# Nanobody substitutions against a Chlorobiota muconolactone isomerase domain

The nanobody covers an exposed strand and neighbouring helices on its target, a muconolactone isomerase domain-containing protein from a Chlorobiota bacterium. This surface mixes acidic side chains with hydrophobic patches. All structures and binding effects described here are computed, and none has been measured.

Target sequence: MKCFMITVALPGTFTPEFSSLIPPQRAYINKLMGRGIVSTYTLSADRTKLWIIMFGEDMEEIEECLSKFPMQRYMDAEIDEVMFHNNAAHYVFPMSLN

Starting nanobody: QVQLQESGGGVVGPGGSLRLACAFSGRMHIRTSIAWFRQTPGEERDFVAAIRLINGETSYGDFVEGRFTITRDNAKNTVNLQMNFLKPEDTADYYCAAIISYVSGERETYWGQGTQVTVSS

Predicted complex (target, then binder):
Amino acid sequence: MKCFMITVALPGTFTPEFSSLIPPQRAYINKLMGRGIVSTYTLSADRTKLWIIMFGEDMEEIEECLSKFPMQRYMDAEIDEVMFHNNAAHYVFPMSLN
Amino acid sequence: QVQLQESGGGVVGPGGSLRLACAFSGRMHIRTSIAWFRQTPGEERDFVAAIRLINGETSYGDFVEGRFTITRDNAKNTVNLQMNFLKPEDTADYYCAAIISYVSGERETYWGQGTQVTVSS
């Protein structure tokens, strides 16, 4: 199981066509979060950049997940394999596992 | 950014076969196609074949005439060009390229260093 940082550039101007994809995009991301495939989904304040942490067996698995994003054709996404991802929400202190 | 490493070039007789490989690694844009081009001295690079990574869609230059097949090996992050029924006019330097087609319409191309294919009688 490998960890990937996905850096996405989004359109600066939201057309009606693009905006119509926001609800299904959020639904798809929530599905992937529920399955443990996506751990973070972070949007910049100006809504032009999106950062995603994903888990998969290889680059092709990540590409396949990204190809199913409703907004895929509007996304310039770069995929970096990363050594690890640490998040306070996922951090388990050794002495307080409960 | 993306890094490309070609291999598989060599010398073969007419009608022979060669298999070129392009290993790709590093940061990958989801809108990347991996392509093969070829070049003879004094000429521009000719398009040979491409495969779009996200959906596997392939395309070929007209001179290929069904003789070459481009495929992706998912396990090894490589794109292969199987070249069959080689002719002397296929003699060239073969280059792997990563072509990023941004949503804006801009393109960015990263080139490998090339591998020589020689078809001689």

Residues are numbered sequentially along each chain, without an antibody numbering scheme. Substitutions are always in the binder, and target residues are labelled as such. Each trial is compared with the working design, the best one so far.

## Trial 1: R27->P and L53->G

R27 in CDR1 forms salt bridges with target E78 and D80, while L53 in CDR2 grazes target E63. Replacing them with proline and glycine is predicted to impair binding severely. No reliable bound arrangement emerges. Lost charge pairing and altered loop flexibility are both plausible causes.

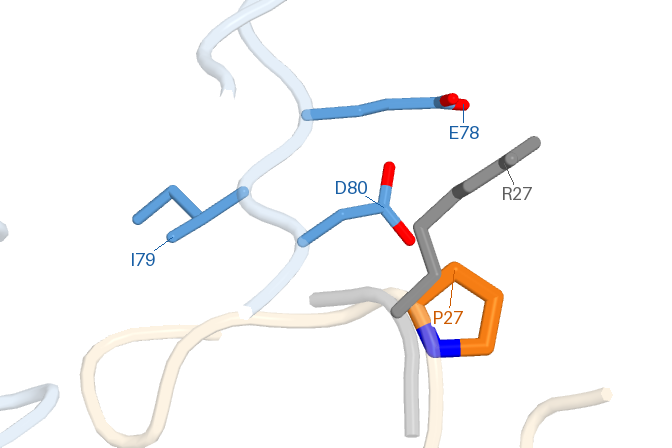
R27->P laid onto the earlier pose near target E78, I79 and D80, with the old side chain gray, the new one orange and target residues blue. Each close-up shows one of several predicted models, with close polar atoms joined by dashes; only those that persist from model to model count as bonds in the text.

## Trial 2: V103->F

V103 in CDR3 rests against target Y74 and D76 and makes a backbone hydrogen bond to D76. With phenylalanine here, the nanobody is a much poorer predicted binder. Its placement becomes uncertain, perhaps because the ring is too large for the space valine occupies.

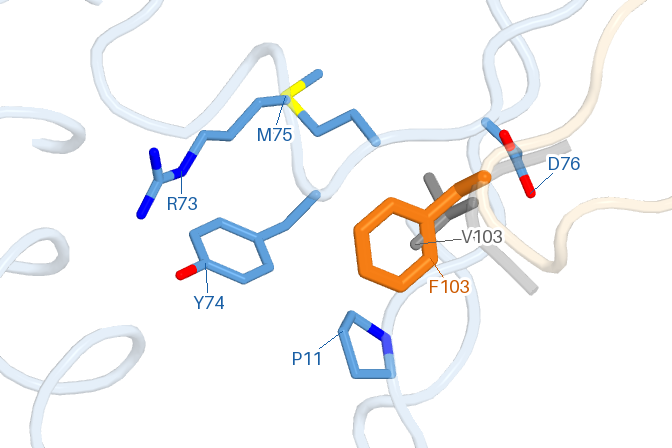
V103->F beside target Y74, M75 and D76.

## Trial 3: M28->I and E57->S

M28 in CDR1 lies against target M59 and hydrogen-bonds backbone to backbone with target I79. E57 in CDR2 has no lasting target contact. The pair is expected to enhance affinity, and both substitutions enter the working design.

I28 keeps the methionine's contacts and S57 stays clear of the target. Binder I30 gains contact with target E63, while binder R31 loses its salt bridge to target D76. Branched isoleucine may steady the extended backbone, or removing a negative charge may help near an acidic surface; the trial cannot separate these effects.

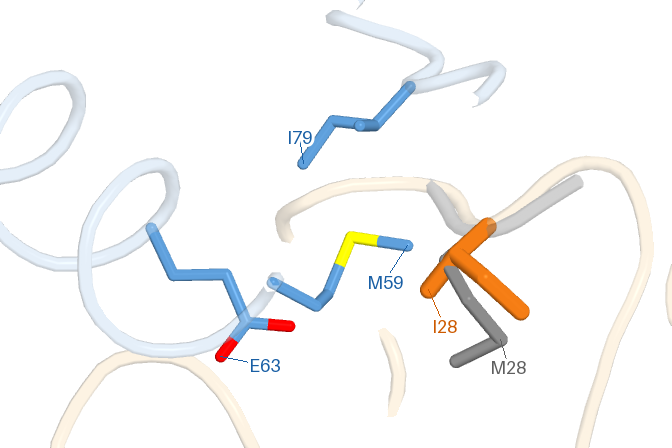
M28->I with target M59, E63 and I79.

## Trial 4: L53->I

Leucine 53, which only brushes target E63, becomes its branched isomer. The result is a poorer predicted binder. I53 presses against E63 and binder R31 regains its salt bridge, but binder I30 loses its own contact with E63. The changed shape may disturb how the two loops share this helix.

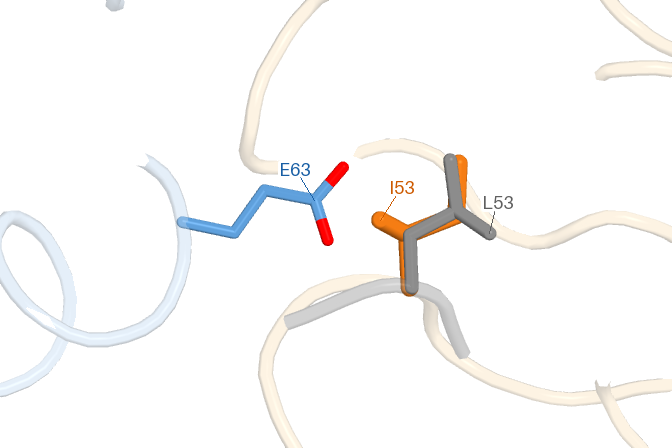
L53->I next to target E63.

## Trial 5: V103->P

Proline replaces the valine that touches target Y74 and bonds through its backbone to target D76. This is expected to reduce affinity sharply, and the model finds no dependable complex. Proline restricts the backbone and lacks an amide hydrogen, either of which could disrupt the bond to D76.

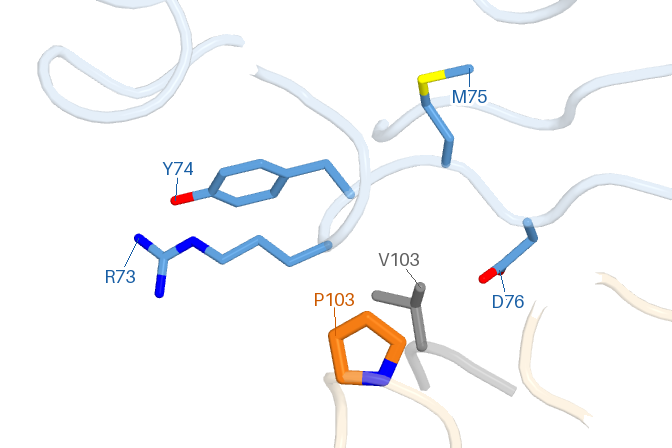
V103->P near target Y74, M75 and D76.

## Trial 6: I30->H and V103->K

I30 in CDR1 nestles against target E63, L66 and A77, pairing its backbone with A77. V103 sits on target Y74 and D76. Together, the substitutions are predicted to impair binding greatly. No convincing pose remains. Both put polar groups where compact hydrocarbon side chains fit, so either could be responsible.

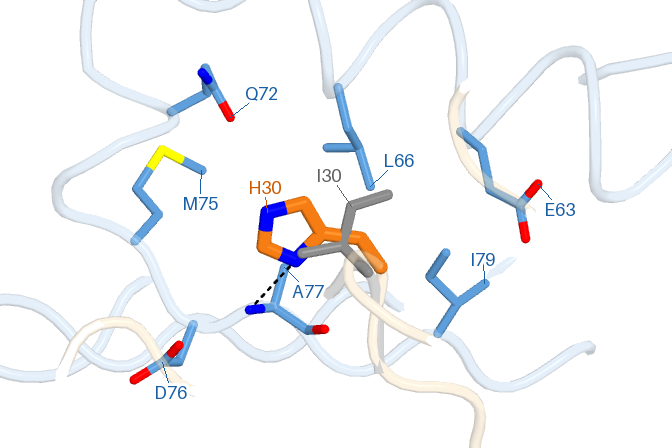
I30->H among target E63, L66, A77 and I79.

## Trial 7: G26->M and Y102->R

G26 in CDR1 lightly touches target I79, and Y102 in CDR3 leans on target D76. The double variant is a far poorer predicted binder.

M26 finds no stable partner. R102 forms a salt bridge with target E78, and binder R31 bonds to target M75 and D76. However, binder I28 loses target M59 and binder I30 loses target E63. The new charge pairs apparently cannot offset looser CDR1 packing.

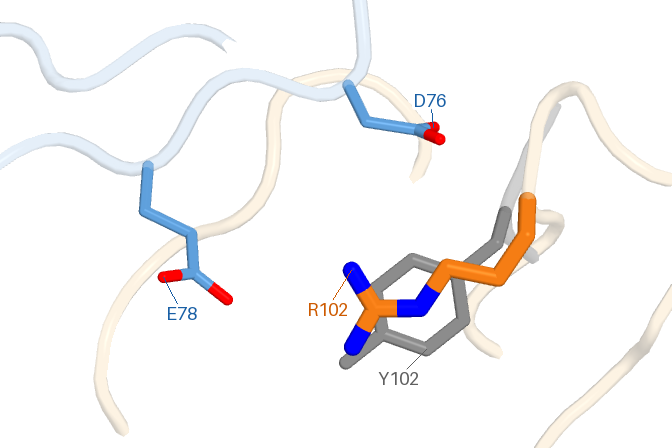
Y102->R with target D76 and E78.

## Trial 8: L53->H and Y102->K

L53 sits at the fringe of target E63, and the Y102 side chain covers target D76. Changing both is expected to reduce affinity substantially.

H53 hydrogen-bonds to E63, and K102 touches D76 without forming a salt bridge. Binder R31 gains polar contacts with target Q72, R73 and D76, while binder I30 again loses E63. The added bonds may not repay the cost of shedding water and losing the tyrosine ring.

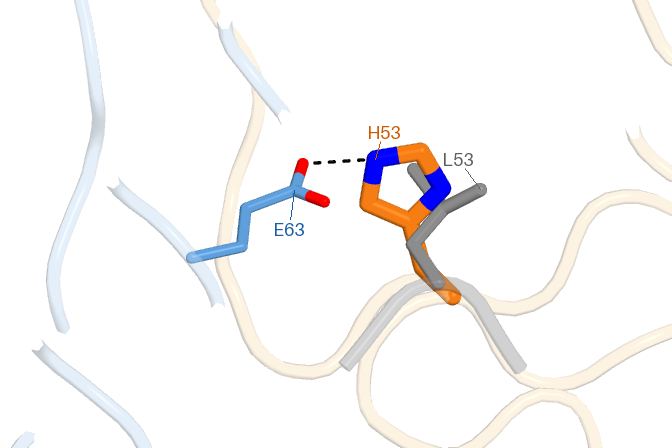
L53->H beside target E63.

## Trial 9: R27->Y and L53->V

Tyrosine replaces the arginine paired with target E78 and D80, and valine shortens the leucine near target E63. This nanobody is a much poorer predicted binder, with no trustworthy docking position. As in trial 1, the loss of R27's positive charge is a likely cause, but both trials also change position 53.

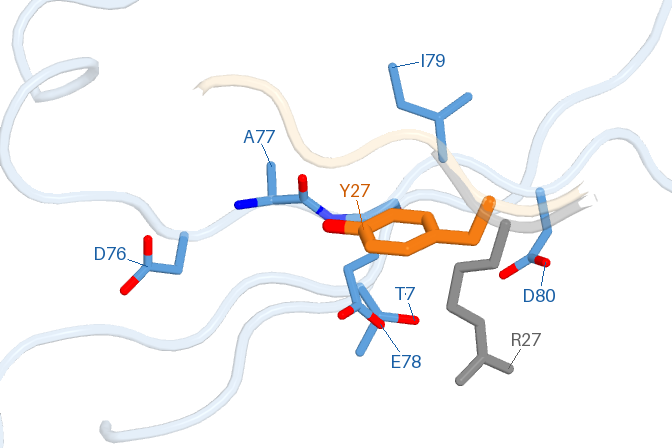
R27->Y laid onto the earlier pose near target T7, E78 and D80.

## Trial 10: I30->Y

I30 contacts target E63, L66 and A77. A tyrosine in its place is predicted to impair binding markedly. Y30 keeps L66 and the backbone pairing with A77, and adds a hydrogen bond to target Q72. It no longer packs against E63, and binder I54 loses Q72. The long ring probably fits poorly between helix and strand.

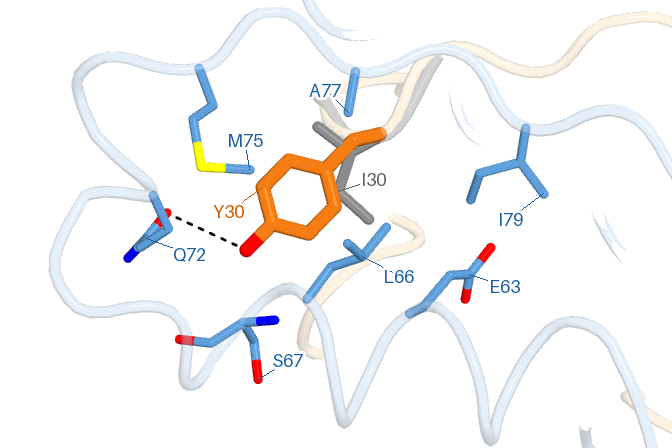
I30->Y amid target E63, L66, Q72 and A77.

## Trial 11: S101->T

S101 in CDR3 makes no persistent contact with the target. Threonine is predicted to improve binding and joins the working design.

T101 only skims target D76. Binder R31, however, recovers its salt bridge to D76 and hydrogen-bonds to the backbone of target M75, while binder I54 loses target Q72. The extra methyl group may act indirectly by organizing the neighbouring loops.

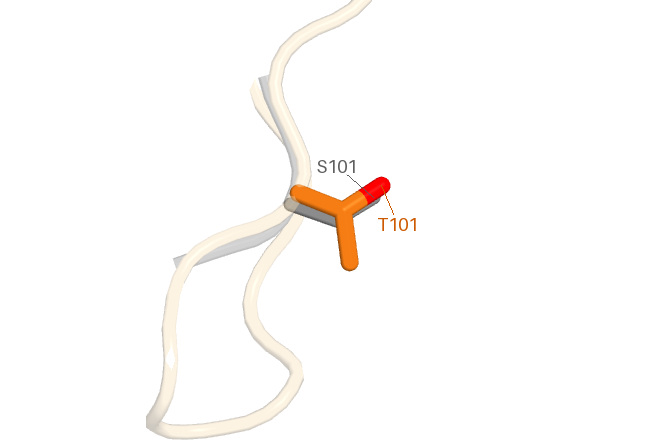
S101->T, with no target residue close enough to be drawn.

## Trial 12: R31->A

R31 in CDR1 now reaches the backbone of target Q72 and M75 and pairs with target D76. Trimming it to alanine is expected to reduce affinity drastically. The binder has no well-defined position on the target. Alanine can supply neither the charge nor the side-chain hydrogen bonds, which probably help hold this edge of the interface.

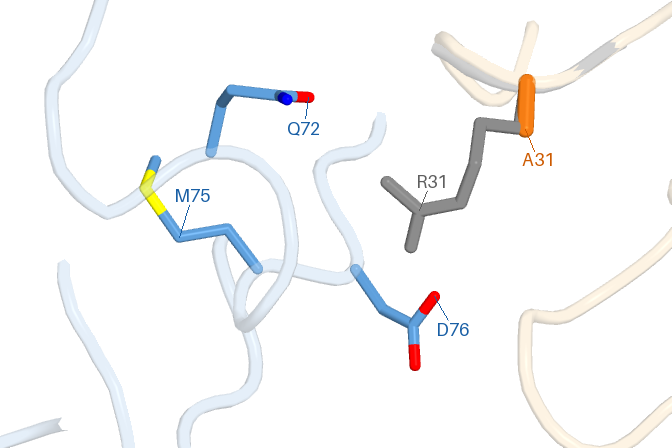
R31->A laid onto the earlier pose near target Q72, M75 and D76.

## Trial 13: I28->F

I28 touches target M59 and pairs its backbone with target I79. The phenylalanine variant is a far poorer predicted binder. F28 retains both interactions, so the contacts do not explain the drop. The rigid ring may strain a site that accommodates methionine and isoleucine.

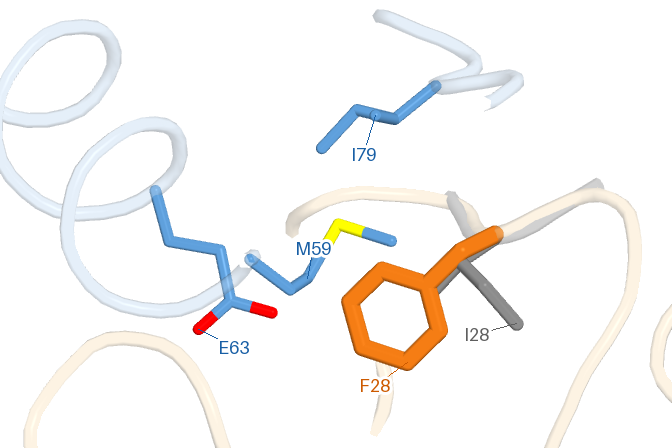
I28->F with target M59, E63 and I79.

## Trial 14: G26->H

G26 makes only glancing contact with target I79 and D80. Histidine here is predicted to impair binding. H26 also brushes target M59 and E81 without gripping either, and binder I30 loses target E63. As may happen with methionine in trial 7, adding a side chain seems to nudge CDR1 out of place.

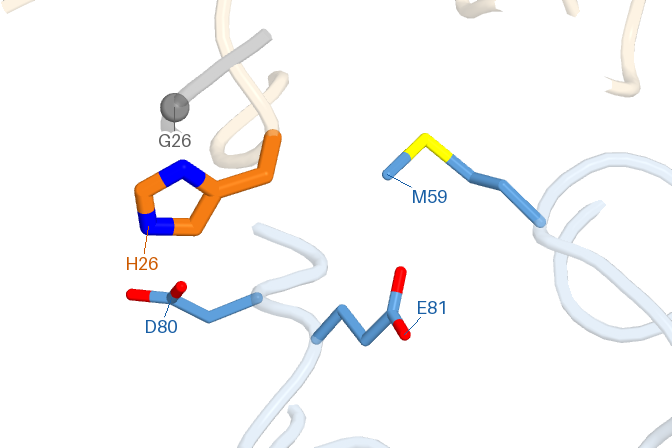
G26->H near target M59, D80 and E81.

## Trial 15: R31->N and I54->F

R31 bonds to target Q72, M75 and D76, while I54 in CDR2 rests on target S67. The combination is expected to reduce affinity. F54 stays on S67, but N31 has no steady target contact. Asparagine is probably too short to replace arginine, although the phenylalanine's share of the outcome is unknown.

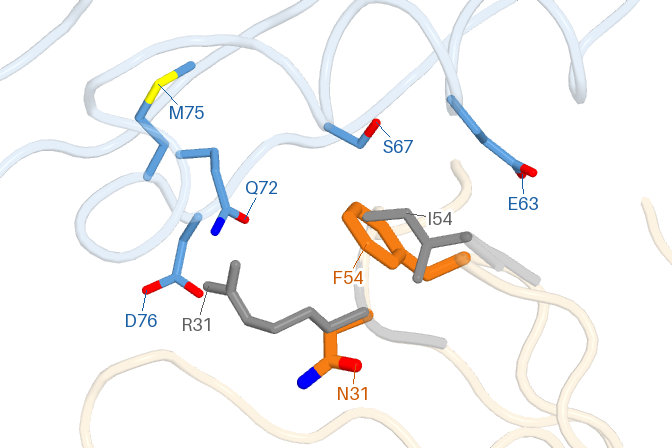
I54->F and R31->N with target S67, Q72, M75 and D76.

## Trial 16: V103->I

Isoleucine adds a carbon to the valine lying against target Y74, M75 and D76. It yields a poorer predicted binder. I103 keeps the backbone bond to D76 and contact with Y74, but exchanges M75 for target R73. Even this small enlargement appears to shift the fit, though it costs less than phenylalanine.

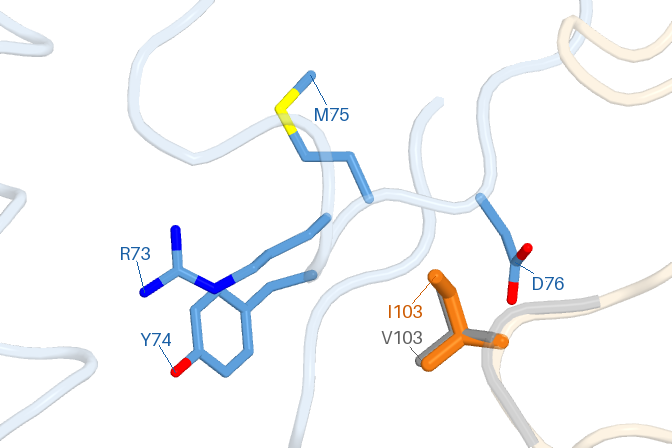
V103->I against target R73, Y74, M75 and D76.

## Trial 17: L53->I and I54->F

L53 grazes target E63, and I54 contacts target S67. The resulting nanobody is a better predicted binder, and both substitutions are carried forward.

I53 has no sustained target contact, while F54 settles over target M59, E60 and E63. Binder I30 trades target L66 for I79, and framework R72 of the binder moves its salt bridge from target E63 to E60. Each substitution appeared earlier in an unfavorable variant, so the gain may depend on the pair, with I53 letting the ring lie along the helix.

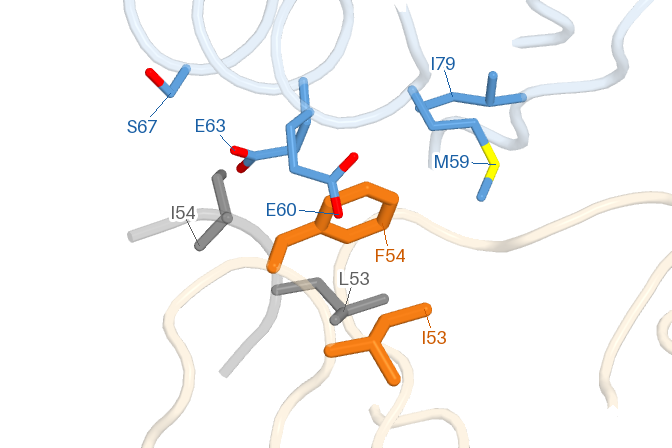
I54->F and L53->I with target M59, E60, E63 and S67.

## Trial 18: I30->F and Y102->L

I30 now fits against target E63, A77 and I79, and Y102 still covers target D76. These substitutions are predicted to impair binding heavily.

L102 stays on D76. F30 spreads to target L66, S67 and Q72 but loses I79. Binder F54 leaves target M59 and E60 for S67, and binder R72 returns to target E63. The ring at position 30 may crowd F54 out, although L102 could also contribute.

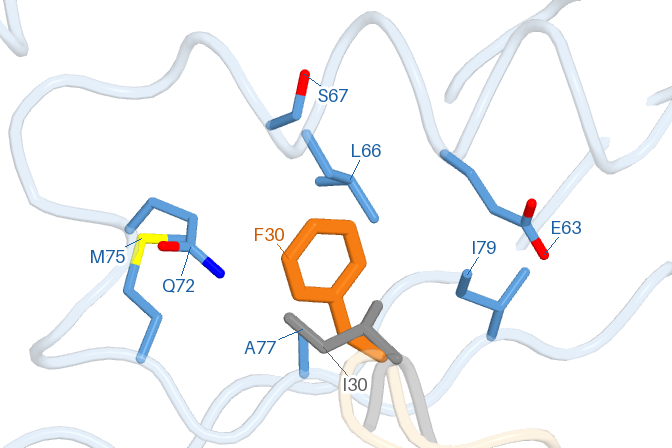
I30->F among target E63, L66, Q72, A77 and I79.

## Trial 19: H29->W and V103->M

H29 in CDR1 hydrogen-bonds to target D76 and touches target E78, while V103 contacts target Y74, M75 and D76. Enlarging both is expected to reduce affinity steeply. The model cannot place the binder with confidence. Either side chain could crowd the area around D76.

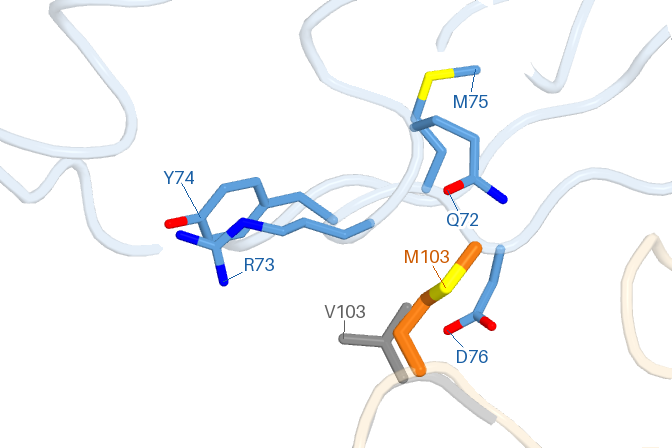
V103->M laid onto the earlier pose near target Y74, M75 and D76.

## The final design

The best design comes from trial 17 and carries M28->I, L53->I, I54->F, E57->S and S101->T. It is a far better predicted binder than the starting nanobody, with a confidently modelled interface.

Final nanobody: QVQLQESGGGVVGPGGSLRLACAFSGRIHIRTSIAWFRQTPGEERDFVAAIRIFNGSTSYGDFVEGRFTITRDNAKNTVNLQMNFLKPEDTADYYCAAIITYVSGERETYWGQGTQVTVSS

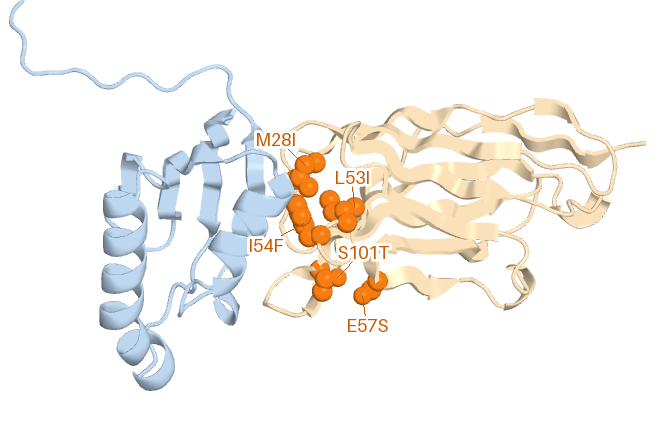
The final complex, with the target pale blue, the binder pale orange and side chains that differ from the start as orange spheres.

## What this target wants from a binder

The predictions favor a CDR1 that runs along the target strand, with the backbones of binder I28 and I30 bonded to target I79 and A77. Isoleucine suits both positions. Around this core, they favor long, positive side chains: binder R27 pairs with target E78, and binder R31 with target D76. Binder H29 and Y102 also cover D76, though neither is tested alone.

In CDR3, the preference is for compact, branched side chains, with threonine at 101 and valine at 103. In CDR2, it is for I53 and F54 together, placing an aromatic ring over target M59, E60 and E63.

The predictions argue against rings at binder positions 28 and 30, bulk at 26, proline or anything larger than valine at 103, and removal of the CDR1 arginines. Extra hydrogen bonds or salt bridges do not appear to compensate for disturbed packing along the strand and helix.